# Binding around a methionine on a fruit fly GST domain

A methionine sits amid this binding site, its flexible, sulfur-bearing side chain part of a nonpolar patch bordered by charged residues. The target is the GST C-terminal domain of probable maleylacetoacetate isomerase 1 from Drosophila melanogaster, and its partner is a helical minibinder of 73 residues.

Target sequence: DPVKRAKIREIVELICSGIQPLQNVSVLDHIGKDQSLQWAQHWISRGFQGLEKVLSHSAGKFCVGDELSMADICLVPQVRNARRYKADLTPYPTIVRLNQELQELDVFKATHPSTQPDCPP

Starting binder: SREWRRRYVISLAKLIVKFVLEDAGRSASEVPDSAFADPEAAIRAAAKVVAEYGGDPGLAERIRNFLSNQLQQ

Structure prediction before any mutation:
């Protein structure tokens, strides 16, 4: 389904091109630790506003309809990163719901960092 | 650095390879287990599969950067 593929691609690009690069460790180190939390929270907020809007129209059980896709694979680590920087996610109920439900799947449970004995909470 | 990040990145790369290949009508087994022996190799394998079957070479670069960033966190 080409419409579905295009939507999946849009979400993947929002996460991988728009949100994730601005939060990487290199950028945060560059701006210093006193400001790095505010920087990350600012860009997460701006990115998640756009992402939430798209997901509110595309999501069913997963990011796009009821079929697991690349969009879901990218969403899970991005939400983990957002929580690491203590971003307020209350304005993004679709993102929060999707992440909560995705983390219950065996494929994400087995790979989730919090299930590793050497991973901080 | 922590070993969980390395395992996590390998796992993400495997999922990406799986979904991109299966979406193209191919089997994930076409990429041998040795391609995922370490996170750097796994990132290269995922980027290569995305470049070949993902429909957009620019997406391959974005996936490479995405996975590399997970390795640094």
């Amino acid at each position: 389904d080409p419409v579905k593929r295009a939507k999946i691609r849009e979400i993947v690009e929002l996460i991988c091109s728009g949100i994730q690069p601005l939060q990487n460790v290199s950028v945060l180190d560059h701006i210093g630790k006193d400001q790095s939390l505010q920087w990350a929270q600012h860009w997460i907020s701006r990115g998640f506003q756009g992402l939430e809007k798209v997901l509110s129209h595309s999501a069913g059980k997963f990011c796009v309809g009821d079929e697991l896709s690349m969009a879901d694979i990218c969403l899970v680590p991005q939400v983990r990163n957002a929580r690491r920087y203590k971003a307020d996610l209350t304005p993004y109920p679709t993102i929060v719901r999707l992440n909560q439900e995705l983390q219950e799947l065996d494929v994400f449970k087995a790979t989730h960092p919090s299930t590793q004995p050497d991973c901080p909470p | 650095s922590r070993e969980w990040r390395r395992r996590y990145v390998i796992s993400l790369a495997k999922l990406i390879v799986k979904f991109v290949l299966e979406d193209a009508g191919r089997s994930a087994s076409e990429v041998p287990d040795s391609a995922f022996a370490d996170p750097e190799a796994a990132i290269r394998a995922a980027a290569k599969v995305v470049a070949e079957y993902g429909g957009d070479p620019g997406l391959a670069e974005r996936i490479r950067n995405f996975l590399s960033n997970q390795l640094q966190q």

All structures and outcomes here are computed predictions, and none has been confirmed by experiment. Each step mutates the parent sequence, meaning the best binder so far, and is judged against it. Mutations always refer to the binder.

## The polar edges of helix 1

Step 1 is Ser11→Glu/Asp23→Glu/Gln72→Asp. In helix 1, Ser11 rests against target Thr111 and Asp23 forms a salt bridge with target Arg5, while Gln72 in helix 4 meets target Val25. Computed binding is about level, so the parent sequence stays. Glu11 and Asp72 only graze the target, and Glu23 has no stable partner, which suggests that the original contacts contribute little.

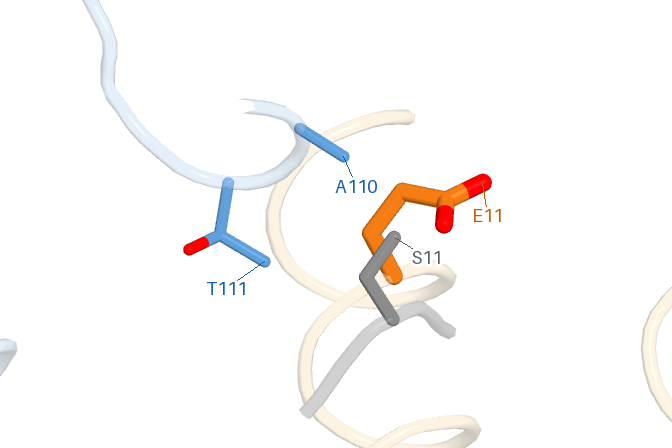
Ser11→Glu, with the old side chain in gray, the new one in orange, and target Ala110 and Thr111 in blue. Dashes in these pictures mark polar contacts in a single prediction; the text follows the consensus of the predictions, so the two can differ.

Step 2 tries Arg7→Ser/Asp23→Tyr. Arg7, in helix 1, makes a hydrogen bond to target Gln116 and a salt bridge to target Asp118; Asp23 pairs with target Arg5. The variant ranks worse and is dropped. Ser7 merely touches Gln116, and Tyr23 hydrogen-bonds to Arg5. Since step 1 gives up the Asp23 bridge without evident cost, losing Arg7 is the likelier cause.

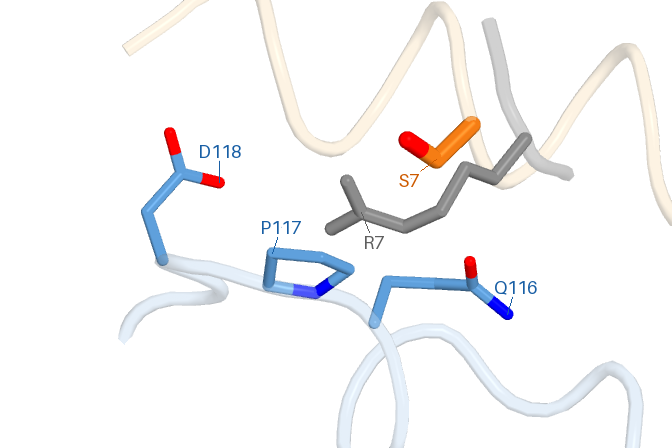
Arg7→Ser beside target Gln116, Pro117 and Asp118.

## Facing the target's Arg5 and Arg9

Step 3 makes Gly54→Glu in helix 3, where the glycine has no lasting contact with the target. Predicted affinity increases, and Glu54 joins the parent sequence. It forms salt bridges with target Arg5 and Arg9, plus a backbone hydrogen bond to Arg9. These arginines lie a helical turn apart, and a carboxylate within reach of both probably explains the gain.

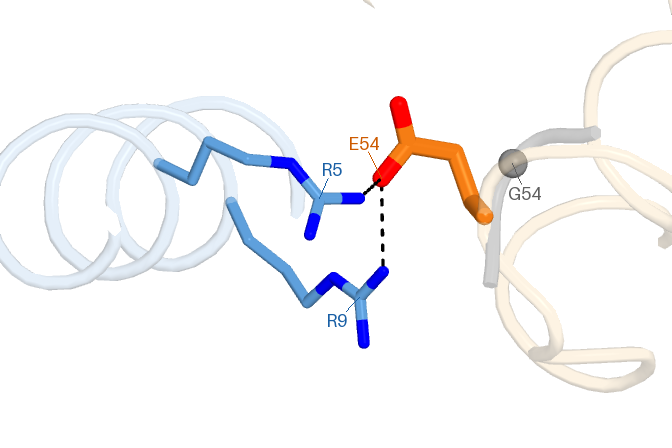
Gly54→Glu with target Arg5 and Arg9.

In step 4, Leu59→Phe changes a helix 4 residue lying against target Val12 and Glu13. The ranking is essentially unchanged, and leucine stays. The ring also reaches target Arg9 and Met70, but binder Glu54 loses its bridge to Arg5 and its backbone bond to Arg9. The gains and losses may cancel.

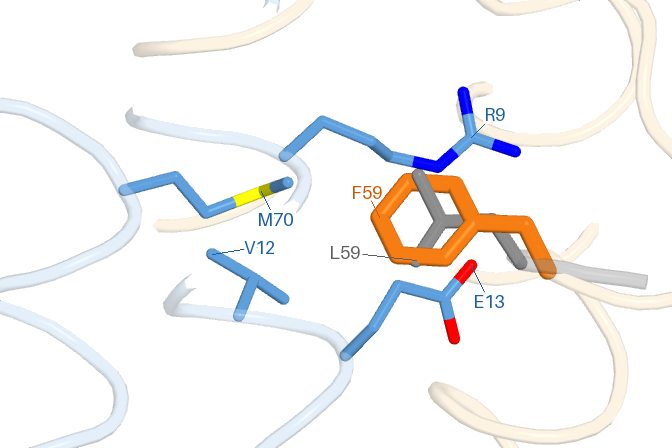
Leu59→Phe among target Arg9, Val12, Glu13 and Met70.

## The binder's ends and the central patch

Step 5 combines Ser1→Ala/Arg7→Leu/Gln73→Arg. At the N-terminus Ser1 brushes target Asp118, Arg7 holds target Gln116 and Asp118, and the C-terminal Gln73 hydrogen-bonds to target Arg84. The modelled interface deteriorates, and the set is discarded. Ala1 remains peripheral, Leu7 touches Gln116 without either polar link, and Arg73 has only a backbone bond to Arg84. Both the lost salt bridge and the added positive charge near Arg84 could contribute.

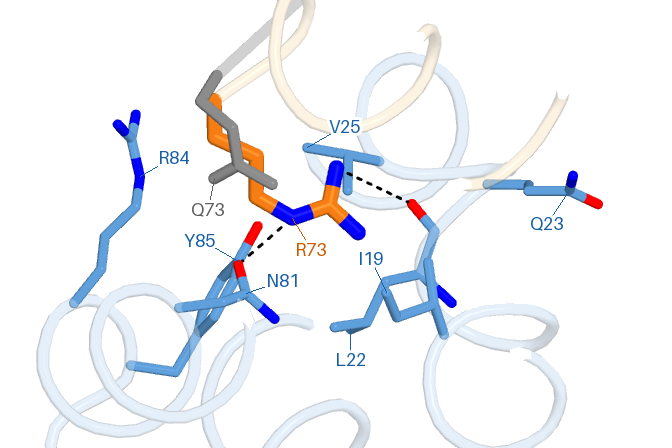
Gln73→Arg near target Gln23, Asn81, Arg84 and Tyr85.

Step 6 introduces Ile16→Phe/Tyr53→Arg/Gln72→Asn. Ile16, in helix 1, sits against target Met70 and Ile73. Tyr53, in helix 3, skims target Arg5, as Gln72 does target Val25. Together these mutations are predicted to strengthen binding, and all are kept. Phe16 retains the old contacts and extends to target Cys74, whereas Arg53 lies against the like-charged Arg5 and Asn72 has no steady partner. Better filling of the nonpolar patch is the most plausible reason, although Phe16 is not introduced alone.

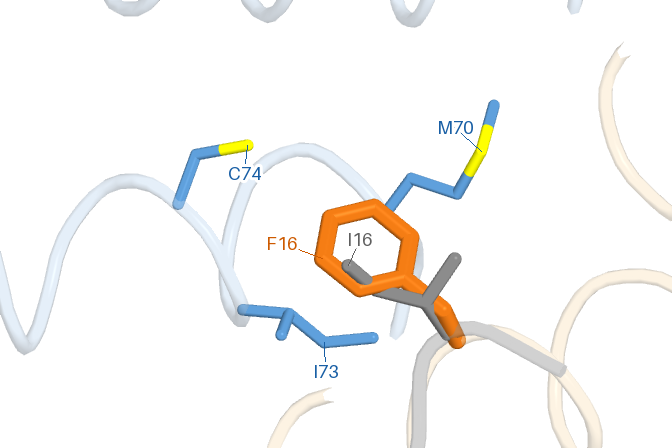
Ile16→Phe with target Met70, Ile73 and Cys74.

## Along helix 4

Step 7, Glu61→Arg, reverses the charge of a helix 4 residue that makes no regular target contact. Predicted affinity stays about the same, and the parent sequence keeps glutamate. Arg61 finds no partner either, so the position appears to lie outside the interface.

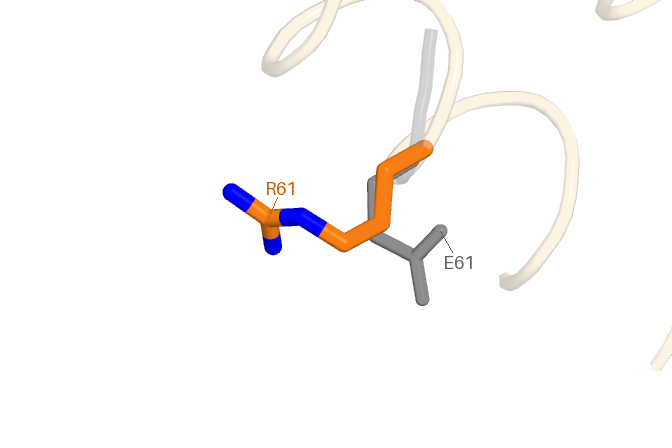
Glu61→Arg, with no target residue near enough to draw.

Step 8 is Val20→Ile/Leu59→Ala/Gln73→Arg. Val20, in helix 1, touches target Met70; Leu59 now lies along target Arg9 and Glu13; Gln73 bonds to target Arg84. Computed binding goes down sharply, and nothing is retained. Ile20 still meets Met70, and Arg73 adds contacts with target Gln23, Asn81 and Tyr85. However, Ala59 loses touch with the target, and binder Glu54 loses its bridge to target Arg5. Removing the leucine may undermine that region, though the other mutations could share the cost.

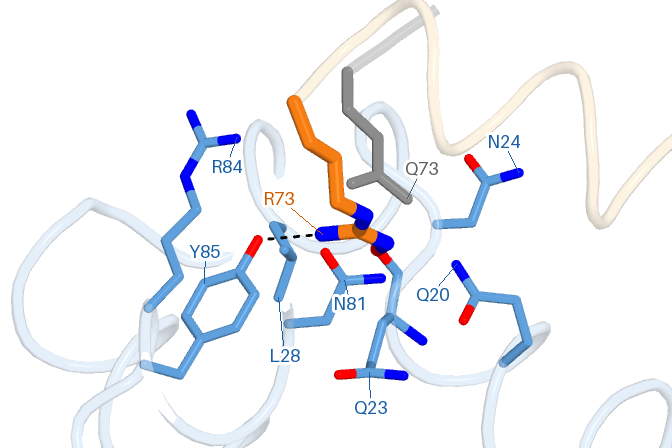
Gln73→Arg amid target Gln20, Gln23, Asn81, Arg84 and Tyr85.

## The target loop around Asp118

Step 9 makes Trp4→Ala in helix 1. The tryptophan nestles among target Arg80, Pro113, Gln116, Asp118, Cys119 and Pro120, with a backbone hydrogen bond to Asp118. Predicted affinity decreases, so Trp4 stays. Ala4 holds none of these contacts, and binder Arg7 also loses its bridge to Asp118. The broad indole ring probably both covers this surface and steadies the neighboring charge pair.

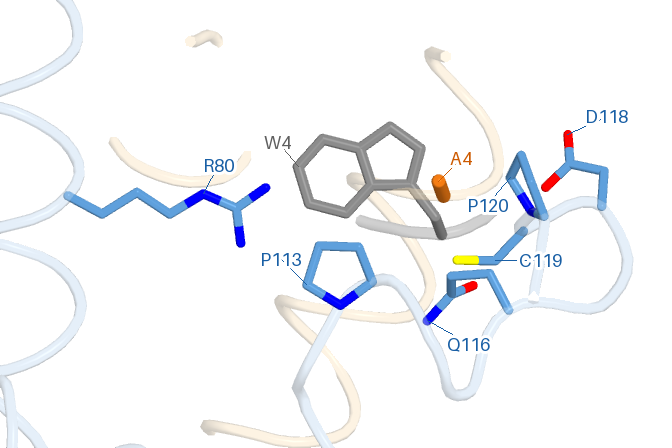
Trp4→Ala with target Arg80, Pro113, Gln116, Asp118, Cys119 and Pro120.

Step 10 tries Trp4→Ala/Arg53→Met/Gly55→Lys. Trp4 lies against the same target loop, Arg53 adjoins target Arg5, and Gly55 occupies a binder loop without a stable target contact. This variant ranks far worse and is set aside. It cannot be placed reliably on the target, so its contacts are unknown. The drop exceeds that for Trp4→Ala alone, implying an added cost from one or both other mutations, perhaps because the binder loop needs glycine's flexibility.

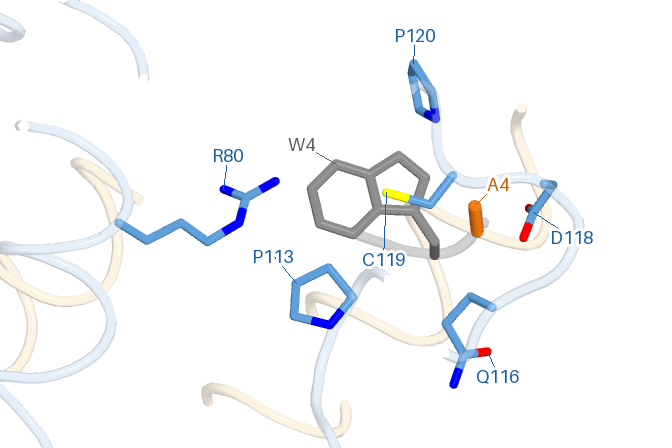
Trp4→Ala, with the variant overlaid on the earlier design's pose, near target Arg80, Pro113 and Asp118.

## The rim at target Arg5

In step 11, Asp23→Leu/Arg53→Leu replaces both a salt-bridge partner and a like-charged neighbor of target Arg5. The pair is predicted to weaken binding and is not adopted. Leu23 has no steady contact, and Leu53 only brushes Arg5. Glu23 in step 1 also lacks the bridge, so the cost may instead come from putting nonpolar side chains on a charged rim.

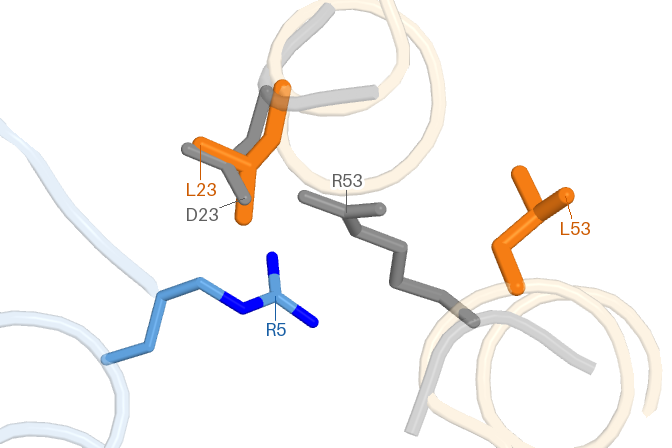
Arg53→Leu and Asp23→Leu around target Arg5.

Step 12 brings Arg7→Gln/Arg53→Tyr/Glu54→Phe. Arg7 links to target Gln116 and Asp118, Arg53 borders target Arg5, and Glu54 bridges target Arg5 and Arg9. Computed binding goes down, leaving the parent sequence in place. Gln7 simply touches Gln116, Tyr53 grazes Arg5, and Phe54 leans on Arg5 and target Met70. The ring's contacts probably cannot repay the salt bridges lost in both regions.

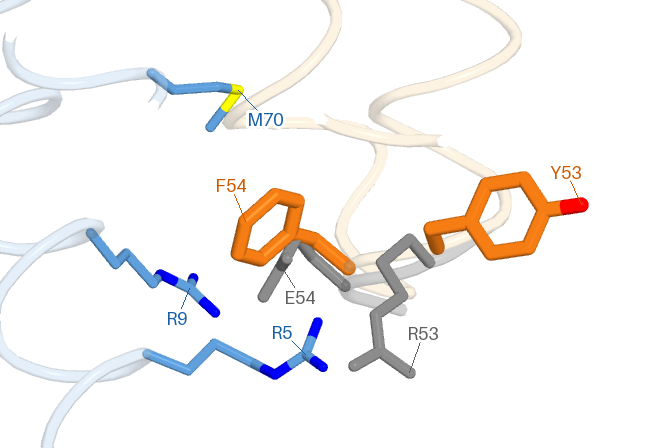
Glu54→Phe and Arg53→Tyr with target Arg5, Arg9 and Met70.

## The binder's aromatic side chains

Step 13 is Phe16→Lys, at the ring that covers target Met70, Ile73 and Cys74. The modelled interface deteriorates severely, and Phe16 is retained. No trustworthy arrangement of the complex emerges. A likely reason is that burying lysine here would strip water from its charge without offering an acidic partner.

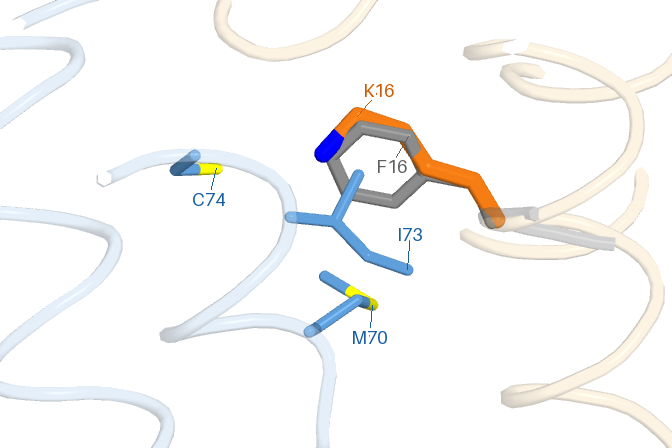
Phe16→Lys with target Met70, Ile73 and Cys74.

Step 14 alters helix 4 with Leu59→Asp/Asn65→His/Phe66→Asn. Leu59 contacts target Arg9 and Glu13, Asn65 has no regular partner, and Phe66 fits against target Ile15, Cys16, Cys74 and Pro77. Predicted affinity decreases greatly, and the variant is dropped. Asp59 gains a salt bridge with Arg9, His65 stays unengaged, and Asn66 touches only target Gln20. Lost nonpolar contact is the probable cause, but the shares of positions 59 and 66 cannot be separated.

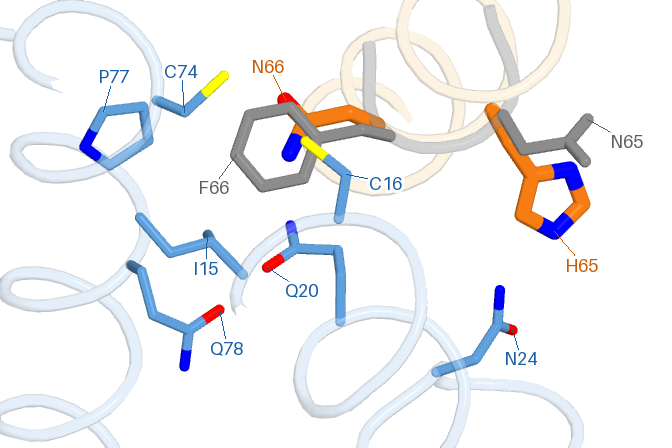
Phe66→Asn and Asn65→His near target Ile15, Cys16, Gln20, Cys74 and Pro77.

Step 15, Trp4→Glu/Arg53→Ile, changes the ring beside the target's Asp118 loop and the arginine beside target Arg5. It ranks worse, and neither mutation is kept. Glu4 only skims target Pro113, Ile53 makes no lasting contact, and binder Arg7 again loses its bridge to Asp118. The resemblance to step 9 points to the missing indole.

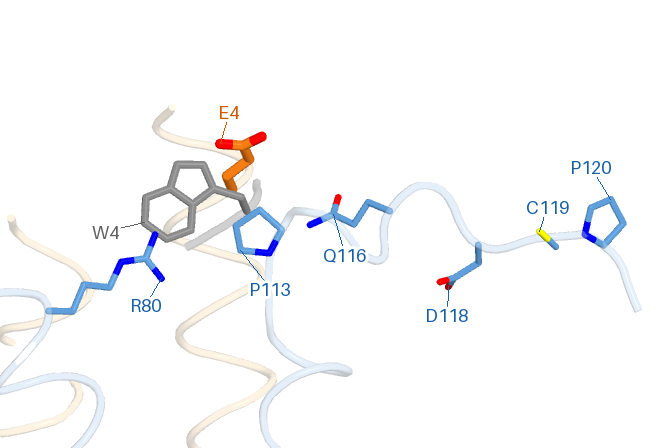
Trp4→Glu with target Arg80, Pro113, Gln116 and Asp118.

## Helix 1 beside target Met70

Step 16 is Phe19→Val/Gln70→Thr. Phe19, in helix 1, contacts target Leu68, Ser69 and Ile73, while Gln70, in helix 4, just reaches target Pro77. The modelled interface improves, and both mutations enter the parent sequence. Val19 keeps the ring's partners and adds target Met70, and Thr70 lightly touches target Gln20 and Pro77. Binder Glu54 now meets Met70, and binder Phe66 gains a backbone hydrogen bond to Gln20. Smaller side chains may let the helices settle closer, though neither mutation is tested alone.

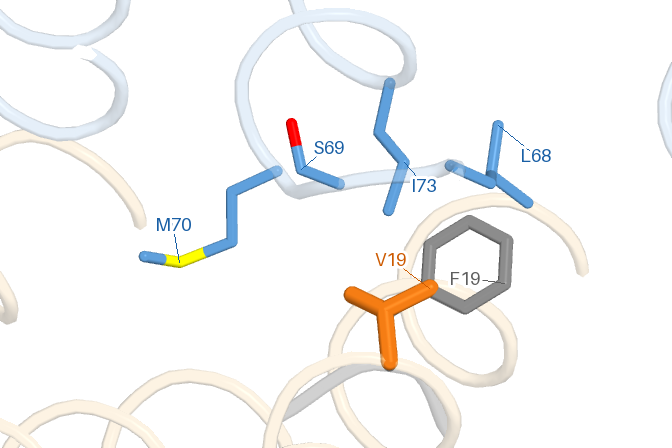
Phe19→Val with target Leu68, Ser69, Met70 and Ile73.

Step 17 makes Val20→Ala/Ala60→Gly. Val20 rests on target Met70, and Ala60, in helix 4, has no steady target contact. Computed binding goes up, and both are carried forward. Neither new residue engages the target, and binder Val19 loses its contact with Met70. Binder Asp56 no longer sits near the like-charged target Glu13, which may help, but the contacts do not clearly explain the gain.

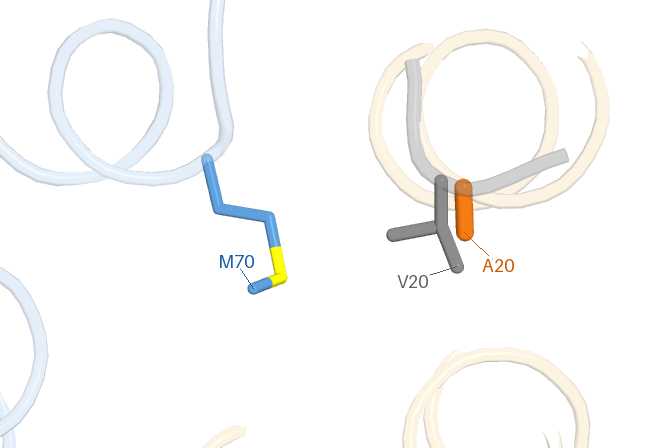
Val20→Ala beside target Met70.

## The whole interface

The best design is the product of step 17, and it ranks far better than the starting binder. It carries Ile16→Phe/Phe19→Val/Val20→Ala/Tyr53→Arg/Gly54→Glu/Ala60→Gly/Gln70→Thr/Gln72→Asn.

Final binder: SREWRRRYVISLAKLFVKVALEDAGRSASEVPDSAFADPEAAIRAAAKVVAEREGDPGLGERIRNFLSNTLNQ

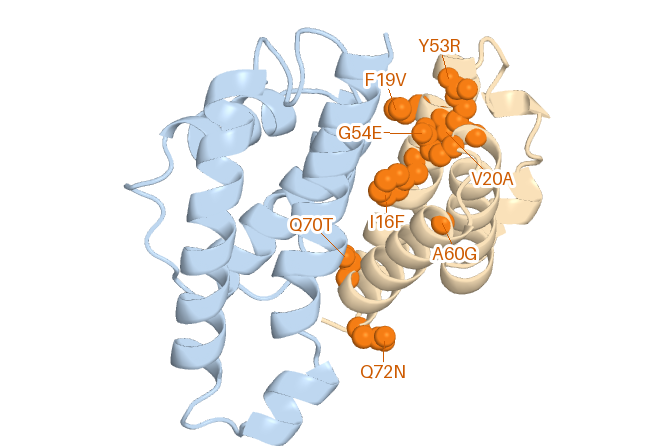
The final complex, with the target in pale blue, the binder in pale orange, and side chains that differ from the start as orange spheres.

The predictions favor a nonpolar center, with phenylalanine at binder position 16 over target Met70, Ile73 and Cys74, and probably another at 66 against target Cys16, Cys74 and Pro77. Smaller residues suit positions 19 and 20, although each comes with a companion mutation. Position 59 accepts leucine or phenylalanine.

At the edges, they favor binder Trp4 against the target's Asp118 loop and binder Glu54 facing target Arg5 and Arg9, each supported by a single mutation. Binder Arg7, paired with Asp118, also appears valuable, but that evidence comes only from combinations.

The predictions argue most clearly against lysine at position 16 and against removing the ring at 4. More tentatively, they disfavor small or polar residues at 59 and 66, nonpolar replacements around target Arg5, and arginine at the binder's C-terminus.